Designing a nanobody against an archaeal KEOPS complex subunit

The target is a KEOPS complex subunit from unclassified Candidatus Bathyarchaeota, possibly a single domain of it: MAEARIRLTYEDEATARAVHEAISPDNYQAPEGIDVEAEREGAMLRIRVKTRRLRSLLPTLDDLLACVQAAERALEAVEGRKI

The starting nanobody, numbered sequentially along its chain, is: QVQLVESGGGPVEAGGSLRLSCAASGRTSDIYAMAWFRQAPGKEREFLSVLYWSDNSTSIADSVKGRFTMSRDPAKITVYLQMNGLKPEDTAVYYCAASTDIIYSPKITALLFDDWGQGTQVTVSS

Co-folded model of the target and the binder:
């Protein structure tokens, strides 16, 4: 079992909420044997990624962070915010 | 958790230099990053510098760039803040912080760190 914990902060709570929703189970589907949990505290996100095998951890982190980046870019386009 | 003890603060004349130290103990094998912050009276904690343990890379706040440098001891879990050209506005309590989480943020804030020292006072007289 392998685990990574990741923290992100944003300029405001609304941005953090939008990114949190983008990586929720409804919008981000983790592969079998991988558990992704995300919690928000104000403008901060705390993400935990658990995998059965260590070699799955880095590809999963890459996929998850790509999803986060896509959400950030979408917010920048709509709101004109620099992330 | 990680225990942090700052040292090296004190009074200094404007234009002078100080070197702060922060020694880490406890569960130090999991440290991802260590950072320096400061807090002047009536203000929020201000980010100064962060050092990432895996590659020793550092980032420093624009407000102190060129004057402050962060480094680590290769043999110990200890980080330093070298402060040159000190000004009265640098008067603050200086805090060391540590994170065992991966930090993936465009902006470094105090919210990214769980472990904090008690702080060391730096007082710069004119």
């Amino acid at each position: 079992m392998a685990e990574a914990r990741i923290r992100l902060t944003y300029e405001d709570e609304a941005t953090a909420r939008a990114v949190h929703e983008a990586i929720s189970p409804d919008n981000y589907q983790a592969p079998e044997g991988i558990d992704v949990e995300a919690e928000r505290e104000g403008a901060m996100l705390r993400i935990r990624v658990k995998t059965r095998r260590l070699r799955s951890l880095l590809p999963t982190l890459d996929d998850l962070l790509a999803c986060v980046q896509a959400a950030e870019r979408a917010l920048e386009a709509v709101e004109g915010r620099k992330i | 958790q990680v225990q942090l003890v700052e040292s090296g603060g004190g009074p200094v004349e404007a234009g002078g230099s100080l070197r702060l130290s922060c020694a880490a103990s406890g569960r130090t094998s999991d440290i991802y990053a260590m950072a320096w912050f400061r807090q002047a009276p009536g203000k929020e904690r201000e980010f100064l510098s962060v050092l990432y343990w895996s590659d020793n890379s550092t980032s420093i706040a624009d407000s102190v760039k060129g004057r402050f440098t962060m480094s680590r001891d290769p043999a110990k879990i200890t980080v330093y803040l070298q402060m040159n050209g000190l000004k009265p506005e640098d008067t603050a309590v200086y805090y060391c912080a540590a994170s065992t989480d991966i930090i993936y943020s465009p902006k470094i804030t105090a919210l990214l760190f769980d472990d904090w020292g008690q702080g060391t006072q730096v007082t710069v007289s004119s």

All structures here are computer models, and every effect on binding is predicted from them rather than measured.

Round 1. Where serine 105 to leucine is made in CDR3, the binder's predicted affinity slips. The serine lies against target Leu8 and hydrogen-bonds to the backbone of target Thr9, whereas the mutant cannot be placed reliably. Leucine is bulkier and has no hydroxyl, and either difference could matter. The starting design remains the running best.

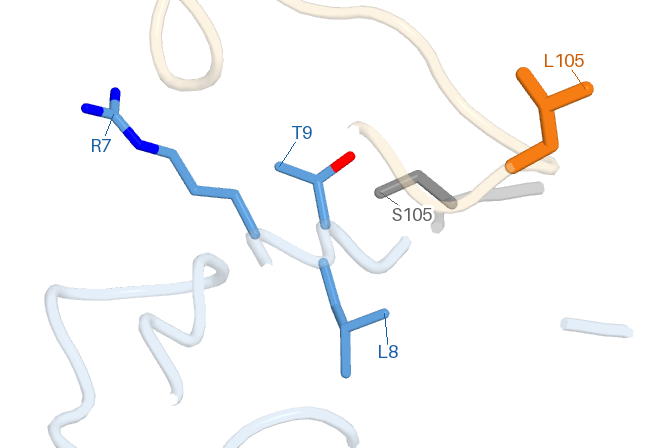
Serine 105 to leucine near target Arg7, Leu8 and Thr9, with the old side chain gray, the new one orange and target residues blue. These views use one predicted model apiece and draw its polar contacts as dashes; the text follows the consensus of the predictions, so the two can differ.

Round 2. Following tyrosine 104 to asparagine, leucine 112 to phenylalanine and aspartate 114 to glutamate, all in CDR3, the complex is predicted to be less stable. Originally, binder Tyr104 meets target Leu8, Leu65 and Gln69, Leu112 covers the target strand from Arg7 to Thr9, and Asp114 forms a salt bridge with target Arg7. The mutant's placement is uncertain, and no single mutation can be blamed. All are dropped.

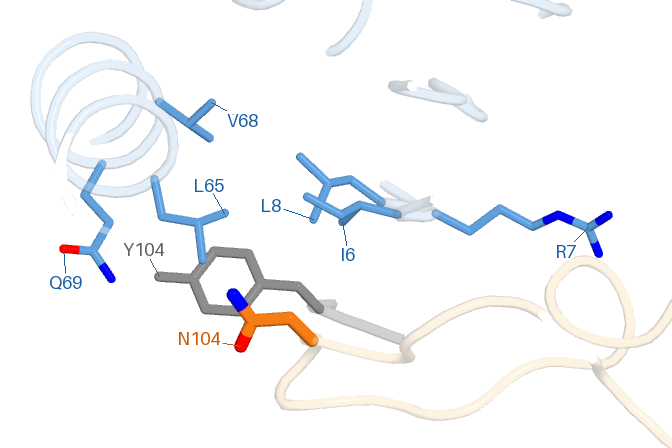
Tyrosine 104 to asparagine, with target Arg7, Leu8, Leu65 and Gln69.

Round 3. Introduced into the binder, leucine 112 to methionine compromises the predicted affinity. The leucine rests across target Arg7, Leu8 and Thr9, but methionine yields no dependable model of the complex. Both side chains are hydrophobic, and the contacts do not explain the loss. Leucine stays.

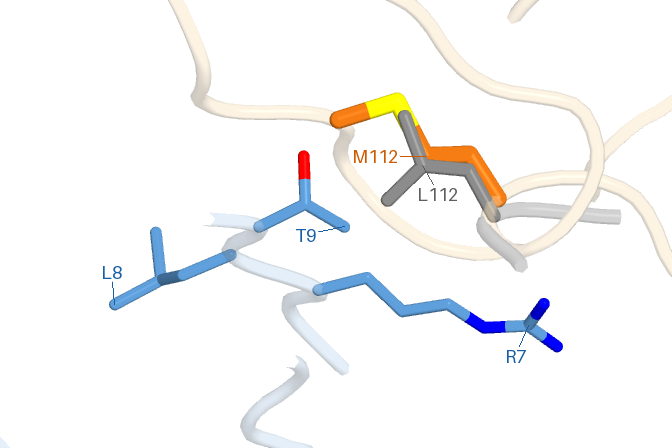
Leucine 112 to methionine beside target Arg7, Leu8 and Thr9.

Round 4. Where proline 106 to arginine is made in CDR3, predicted affinity climbs. The proline only grazes target Thr9 and Ile83, while arginine reaches Glu76 on a target helix and forms a salt bridge. This new charge pair probably accounts for the gain, even though binder Ser105 loses touch with target Leu8 in this model. The mutant becomes the running best.

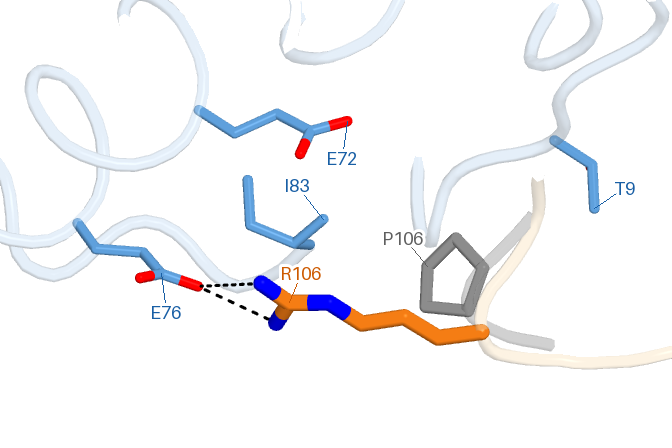
Proline 106 to arginine, with target Thr9, Glu72, Glu76 and Ile83.

Round 5. Following alanine 110 to proline, the modelled complex is about equally stable. Neither residue keeps a lasting contact with the target, and this part of CDR3 apparently tolerates proline's restricted backbone. The running best keeps alanine.

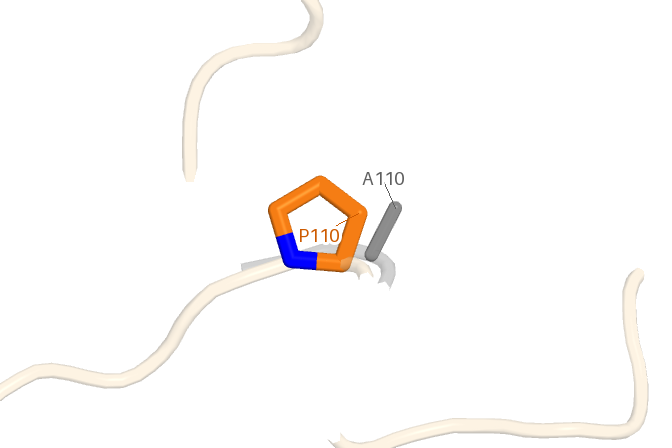
Alanine 110 to proline, with no target residue near enough to draw.

Round 6. Introduced into the binder, tyrosine 104 to phenylalanine improves the predicted affinity. Removing the hydroxyl costs a hydrogen bond to target Gln69, but the ring still touches target Leu8, Leu65 and Gln69 and now meets Val68. The backbone pairing with target Arg7 survives. Elsewhere, binder Arg106 gains a salt bridge with target Glu72, and binder Thr100 loses its hydrogen bond to target Arg5. A wholly nonpolar ring seems to suit this largely hydrophobic site, and it is carried forward.

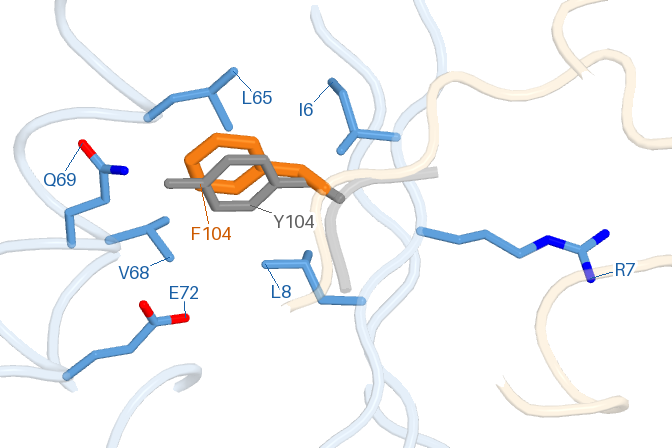
Tyrosine 104 to phenylalanine among target Leu8, Leu65, Val68 and Gln69.

Round 7. Where aspartate 101 to phenylalanine is made in CDR3, predicted affinity falls sharply. The aspartate forms salt bridges with Arg5, Arg7 and Arg46, a positive cluster on the target's strands. Phenylalanine still lies against target Arg5 and Arg7 but cannot balance their charge, which likely explains the loss. Aspartate stays.

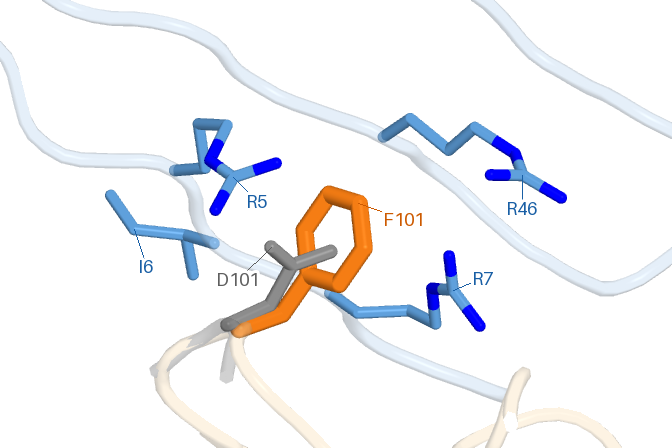
Aspartate 101 to phenylalanine facing target Arg5, Arg7 and Arg46.

Round 8. Following phenylalanine 104 to isoleucine, arginine 106 to leucine and phenylalanine 113 to proline, the complex is predicted to be much less stable. These CDR3 mutations remove the ring from the hydrophobic site, take away the charge facing target Glu72 and Glu76, and constrain the backbone at a position that just brushes target Arg7. No convincing binding arrangement emerges, and their effects cannot be separated. None is kept.

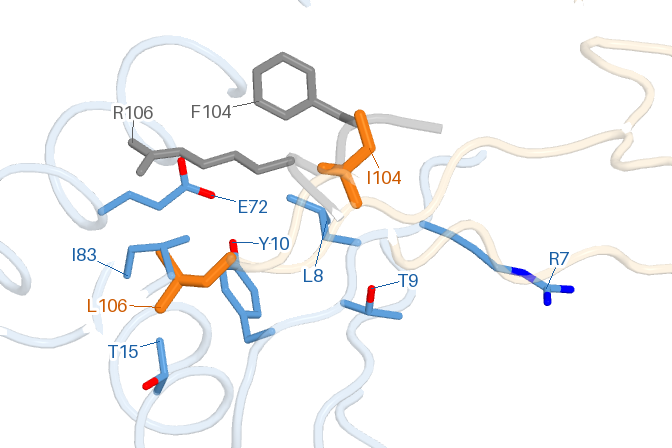
Phenylalanine 104 to isoleucine and arginine 106 to leucine, overlaid on the earlier pose near target Leu8, Glu72 and Ile83.

Round 9. Introduced into the binder, aspartate 101 to asparagine lowers the predicted affinity. Asparagine has nearly the same shape, still touches target Arg5 and Arg7, and hydrogen-bonds to Arg5, but the salt bridges vanish. Together with round 7, this suggests that the negative charge itself matters. The running best is unchanged.

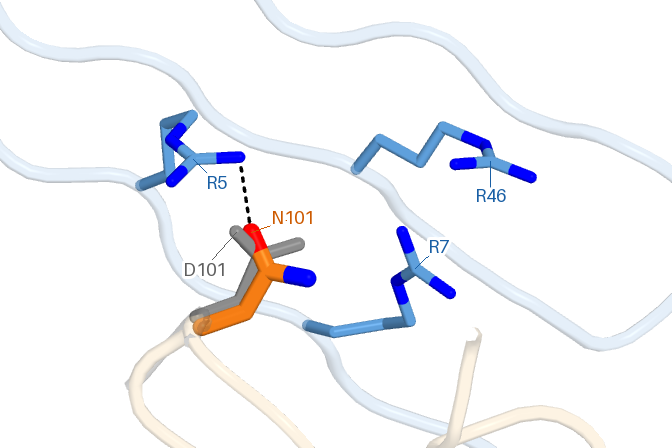
Aspartate 101 to asparagine, with target Arg5, Arg7 and Arg46.

Round 10. Where threonine 109 to isoleucine is made in CDR3, the computed affinity slips. Threonine scarcely reaches target Thr9, while isoleucine sits against it. Added contact is thus no guarantee of a gain, and the contacts leave this loss unexplained. Threonine is retained.

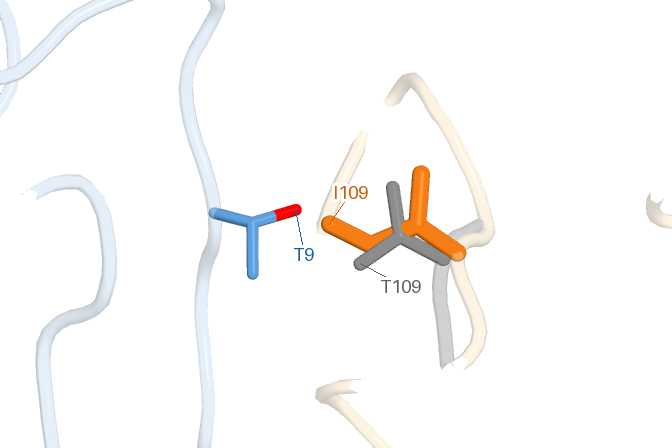
Threonine 109 to isoleucine next to target Thr9.

Round 11. Following isoleucine 102 to lysine, phenylalanine 104 to tyrosine and serine 105 to alanine, the modelled complex is far less stable. In the running best, Ile102 pairs its backbone with target Arg5 and Arg7 and leans on target Ile6. The mutant has no trustworthy pose. It puts a charge at that nonpolar contact, reverses round 6 and removes the hydroxyl that can bond to target Thr9, so any of these CDR3 changes may contribute. All are discarded.

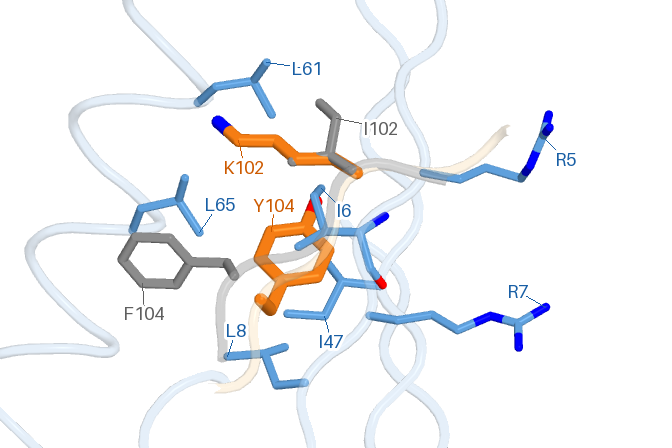
Phenylalanine 104 to tyrosine and isoleucine 102 to lysine, laid onto the earlier pose near target Ile6, Leu8, Leu61 and Leu65.

Round 12. Introduced into CDR3, isoleucine 103 to proline severely compromises the predicted affinity. The isoleucine hardly contacts target Arg7, yet the mutant cannot be positioned with confidence. Both neighbouring binder residues pair their backbones with the target strand, so proline, with its constrained geometry and missing amide hydrogen, may distort that segment. Isoleucine stays.

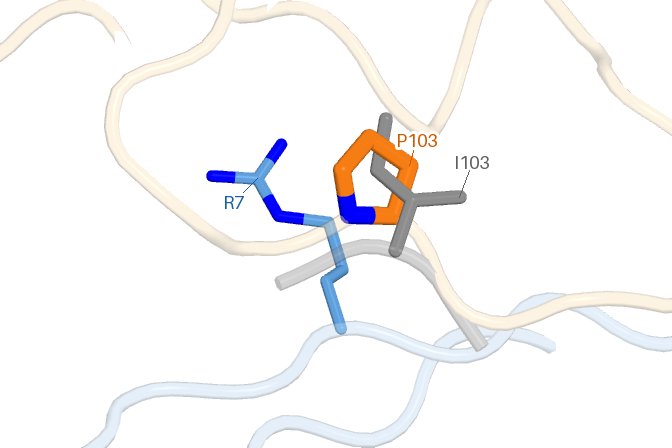
Isoleucine 103 to proline near target Arg7.

Round 13. Where isoleucine 102 to aspartate is made, predicted affinity drops steeply, and the binder's placement becomes uncertain. Although its backbone pairs with target Arg5 and Arg7, the isoleucine's side chain meets the hydrophobic target Ile6. A charge is probably costly to bury there, which would also fit the lysine in round 11. The mutation is dropped.

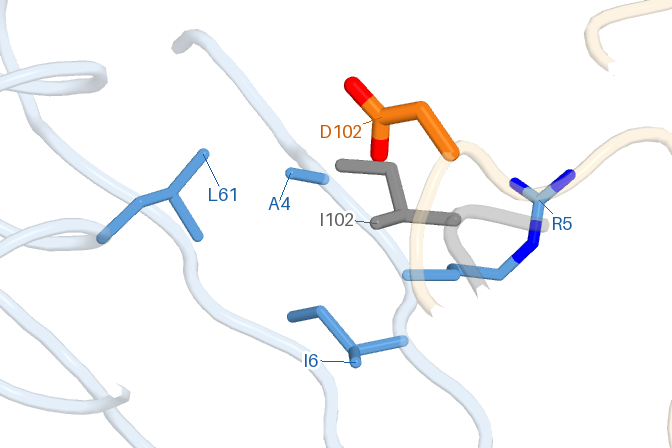
Isoleucine 102 to aspartate, overlaid on the earlier pose beside target Ala4, Ile6 and Leu61.

Round 14. Following lysine 107 to arginine in CDR3, the complex is predicted to be more stable. Both residues make a backbone hydrogen bond to target Thr9 and a salt bridge with Glu11 in a target loop. Arginine also lies against target Tyr10 and Glu11, so its broad guanidinium group plausibly improves the fit while preserving the charge. This becomes the running best.

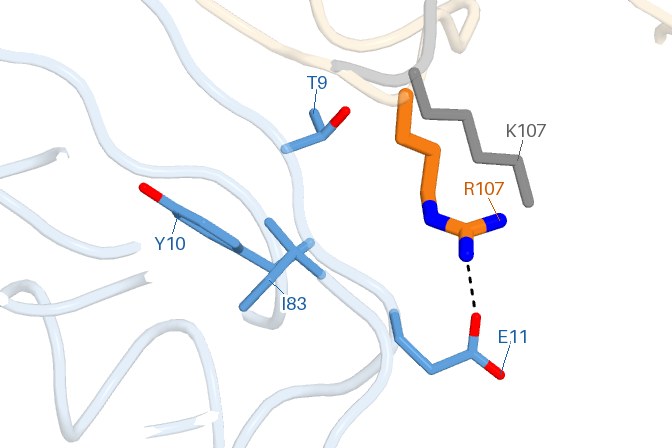
Lysine 107 to arginine, with target Thr9, Tyr10 and Glu11.

Round 15. Introduced into the binder, aspartate 114 to glutamine leaves the predicted affinity roughly conserved. The salt bridge with target Arg7 gives way to simple contact with the same residue. This charge therefore seems less important than the one at binder position 101. With no gain, aspartate stays.

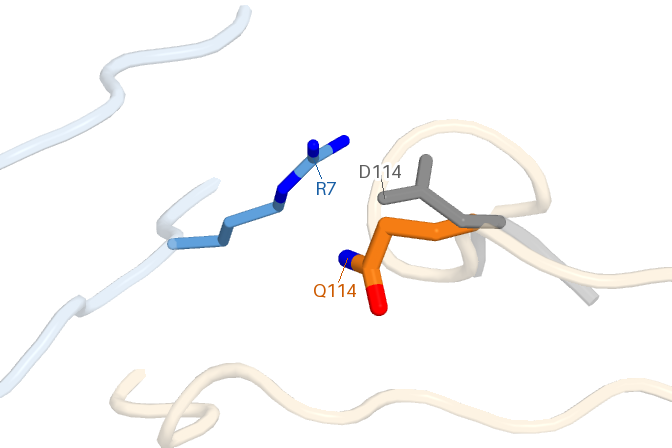
Aspartate 114 to glutamine beside target Arg7.

Round 16. Where asparagine 56 to glycine is made in CDR2, predicted affinity is essentially preserved. Neither residue engages the target consistently, which fits the lack of effect. The running best is unchanged.

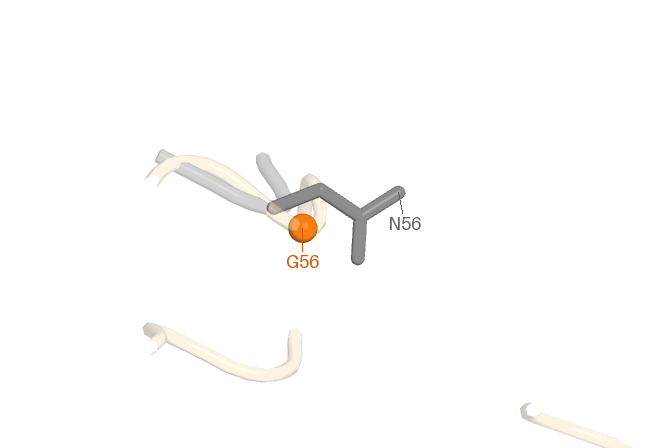
Asparagine 56 to glycine, with no target residue close enough to show.

Round 17. Following isoleucine 103 to threonine, arginine 107 to aspartate and leucine 112 to glutamine, the computed complex is much less stable. No reliable pose is found. Aspartate could repel target Glu11, which the arginine attracted, but the polar replacements near target Arg7 come with it, so the cause is unresolved. None is carried forward.

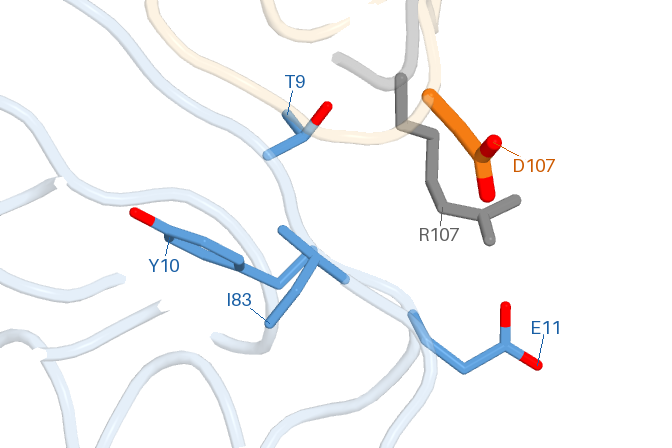
Arginine 107 to aspartate, laid onto the earlier pose near target Thr9, Tyr10 and Glu11.

Round 18. Introduced together, serine 29 to aspartate, threonine 109 to alanine and leucine 112 to aspartate improve the predicted affinity. Binder position 29, in CDR1, makes no persistent target contact before or after. Binder Ala109 settles against target Thr9, and binder Asp112 gives up target Leu8 but stays against Arg7 and hydrogen-bonds to Thr9, a polar surface that may suit it.

Nearby, binder Phe104 trades target Gln69 for Ile6 and Leu64, and binder Thr100 regains its hydrogen bond to target Arg5. Binder Ser105 and Arg106 no longer rest against target Leu8 and Ile83, respectively. No mutation can be credited alone, and all three enter the running best.

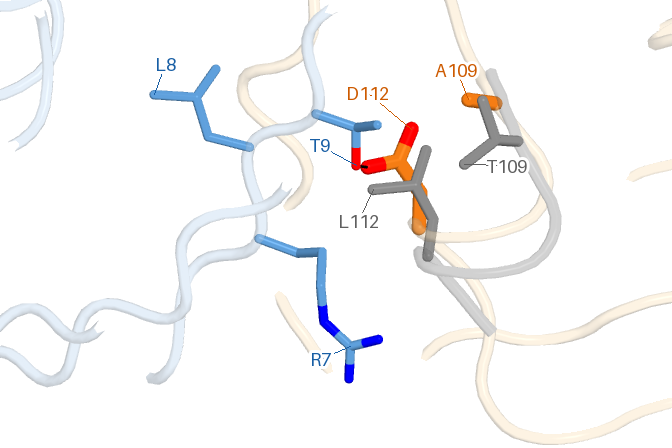
Leucine 112 to aspartate and threonine 109 to alanine, with target Arg7, Leu8 and Thr9.

Round 19. Where aspartate 101 to asparagine is made in this new background, predicted affinity falls sharply. The salt bridges with target Arg5 and Arg7 are no longer possible, and the complex cannot be modelled convincingly. The loss exceeds that in round 9, for reasons the contacts do not reveal. Aspartate stays.

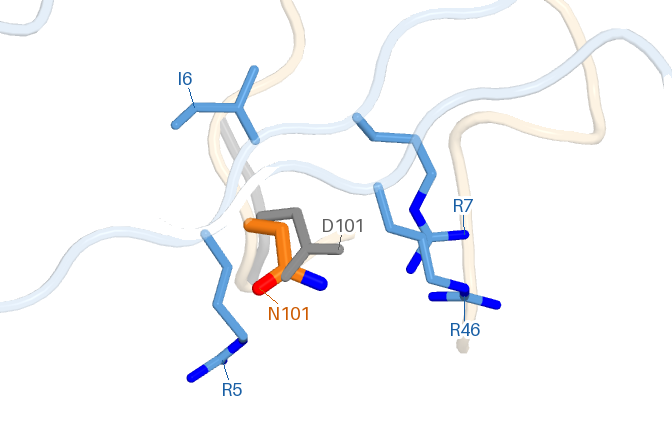
Aspartate 101 to asparagine, overlaid on the earlier pose facing target Arg5, Arg7 and Arg46.

The best design overall comes from round 18 and carries Asp29, Phe104, Arg106, Arg107, Ala109 and Asp112. Its interface is modelled with confidence, and it is predicted to bind far better than the starting nanobody: QVQLVESGGGPVEAGGSLRLSCAASGRTDDIYAMAWFRQAPGKEREFLSVLYWSDNSTSIADSVKGRFTMSRDPAKITVYLQMNGLKPEDTAVYYCAASTDIIFSRRIAALDFDDWGQGTQVTVSS

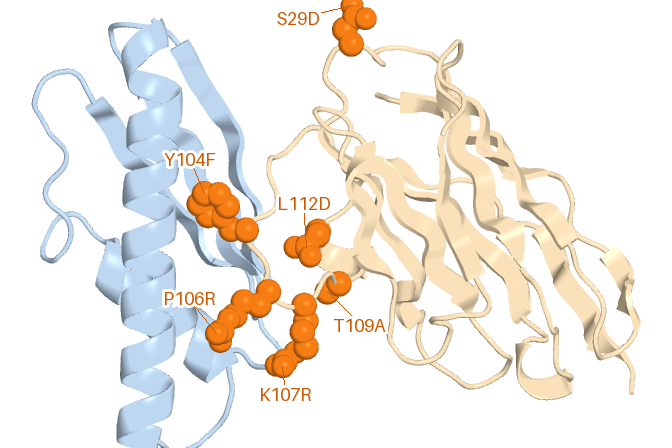
The whole final complex, with the target pale blue, the binder pale orange and side chains that differ from the start as orange spheres.

For this target, the predictions favor a CDR3 that runs along the strand from Arg5 to Thr9, pairing backbones through binder positions 102 and 104. Those positions suit nonpolar side chains: isoleucine against target Ile6, and phenylalanine among target Ile6, Leu8, Leu64 and Leu65. Around them, the predictions favor complementary charges, with Asp101 facing target Arg5 and Arg7, Arg106 facing target Glu72 and Glu76, and Arg107 facing target Glu11.

Along the same strand, binder Thr100, Ser105 and Leu111 add hydrogen bonds, and Leu111 also touches target Met44. Binder Ala109 and Asp112 fit beside target Thr9, though they are supported only as part of a combination. Binder positions 56, 110 and 114 tolerate the single mutations tried.

The predictions argue most strongly against neutralizing binder position 101, placing a charge at 102 or putting proline at 103. They also disfavor leucine at 105, isoleucine at 109 and methionine at 112.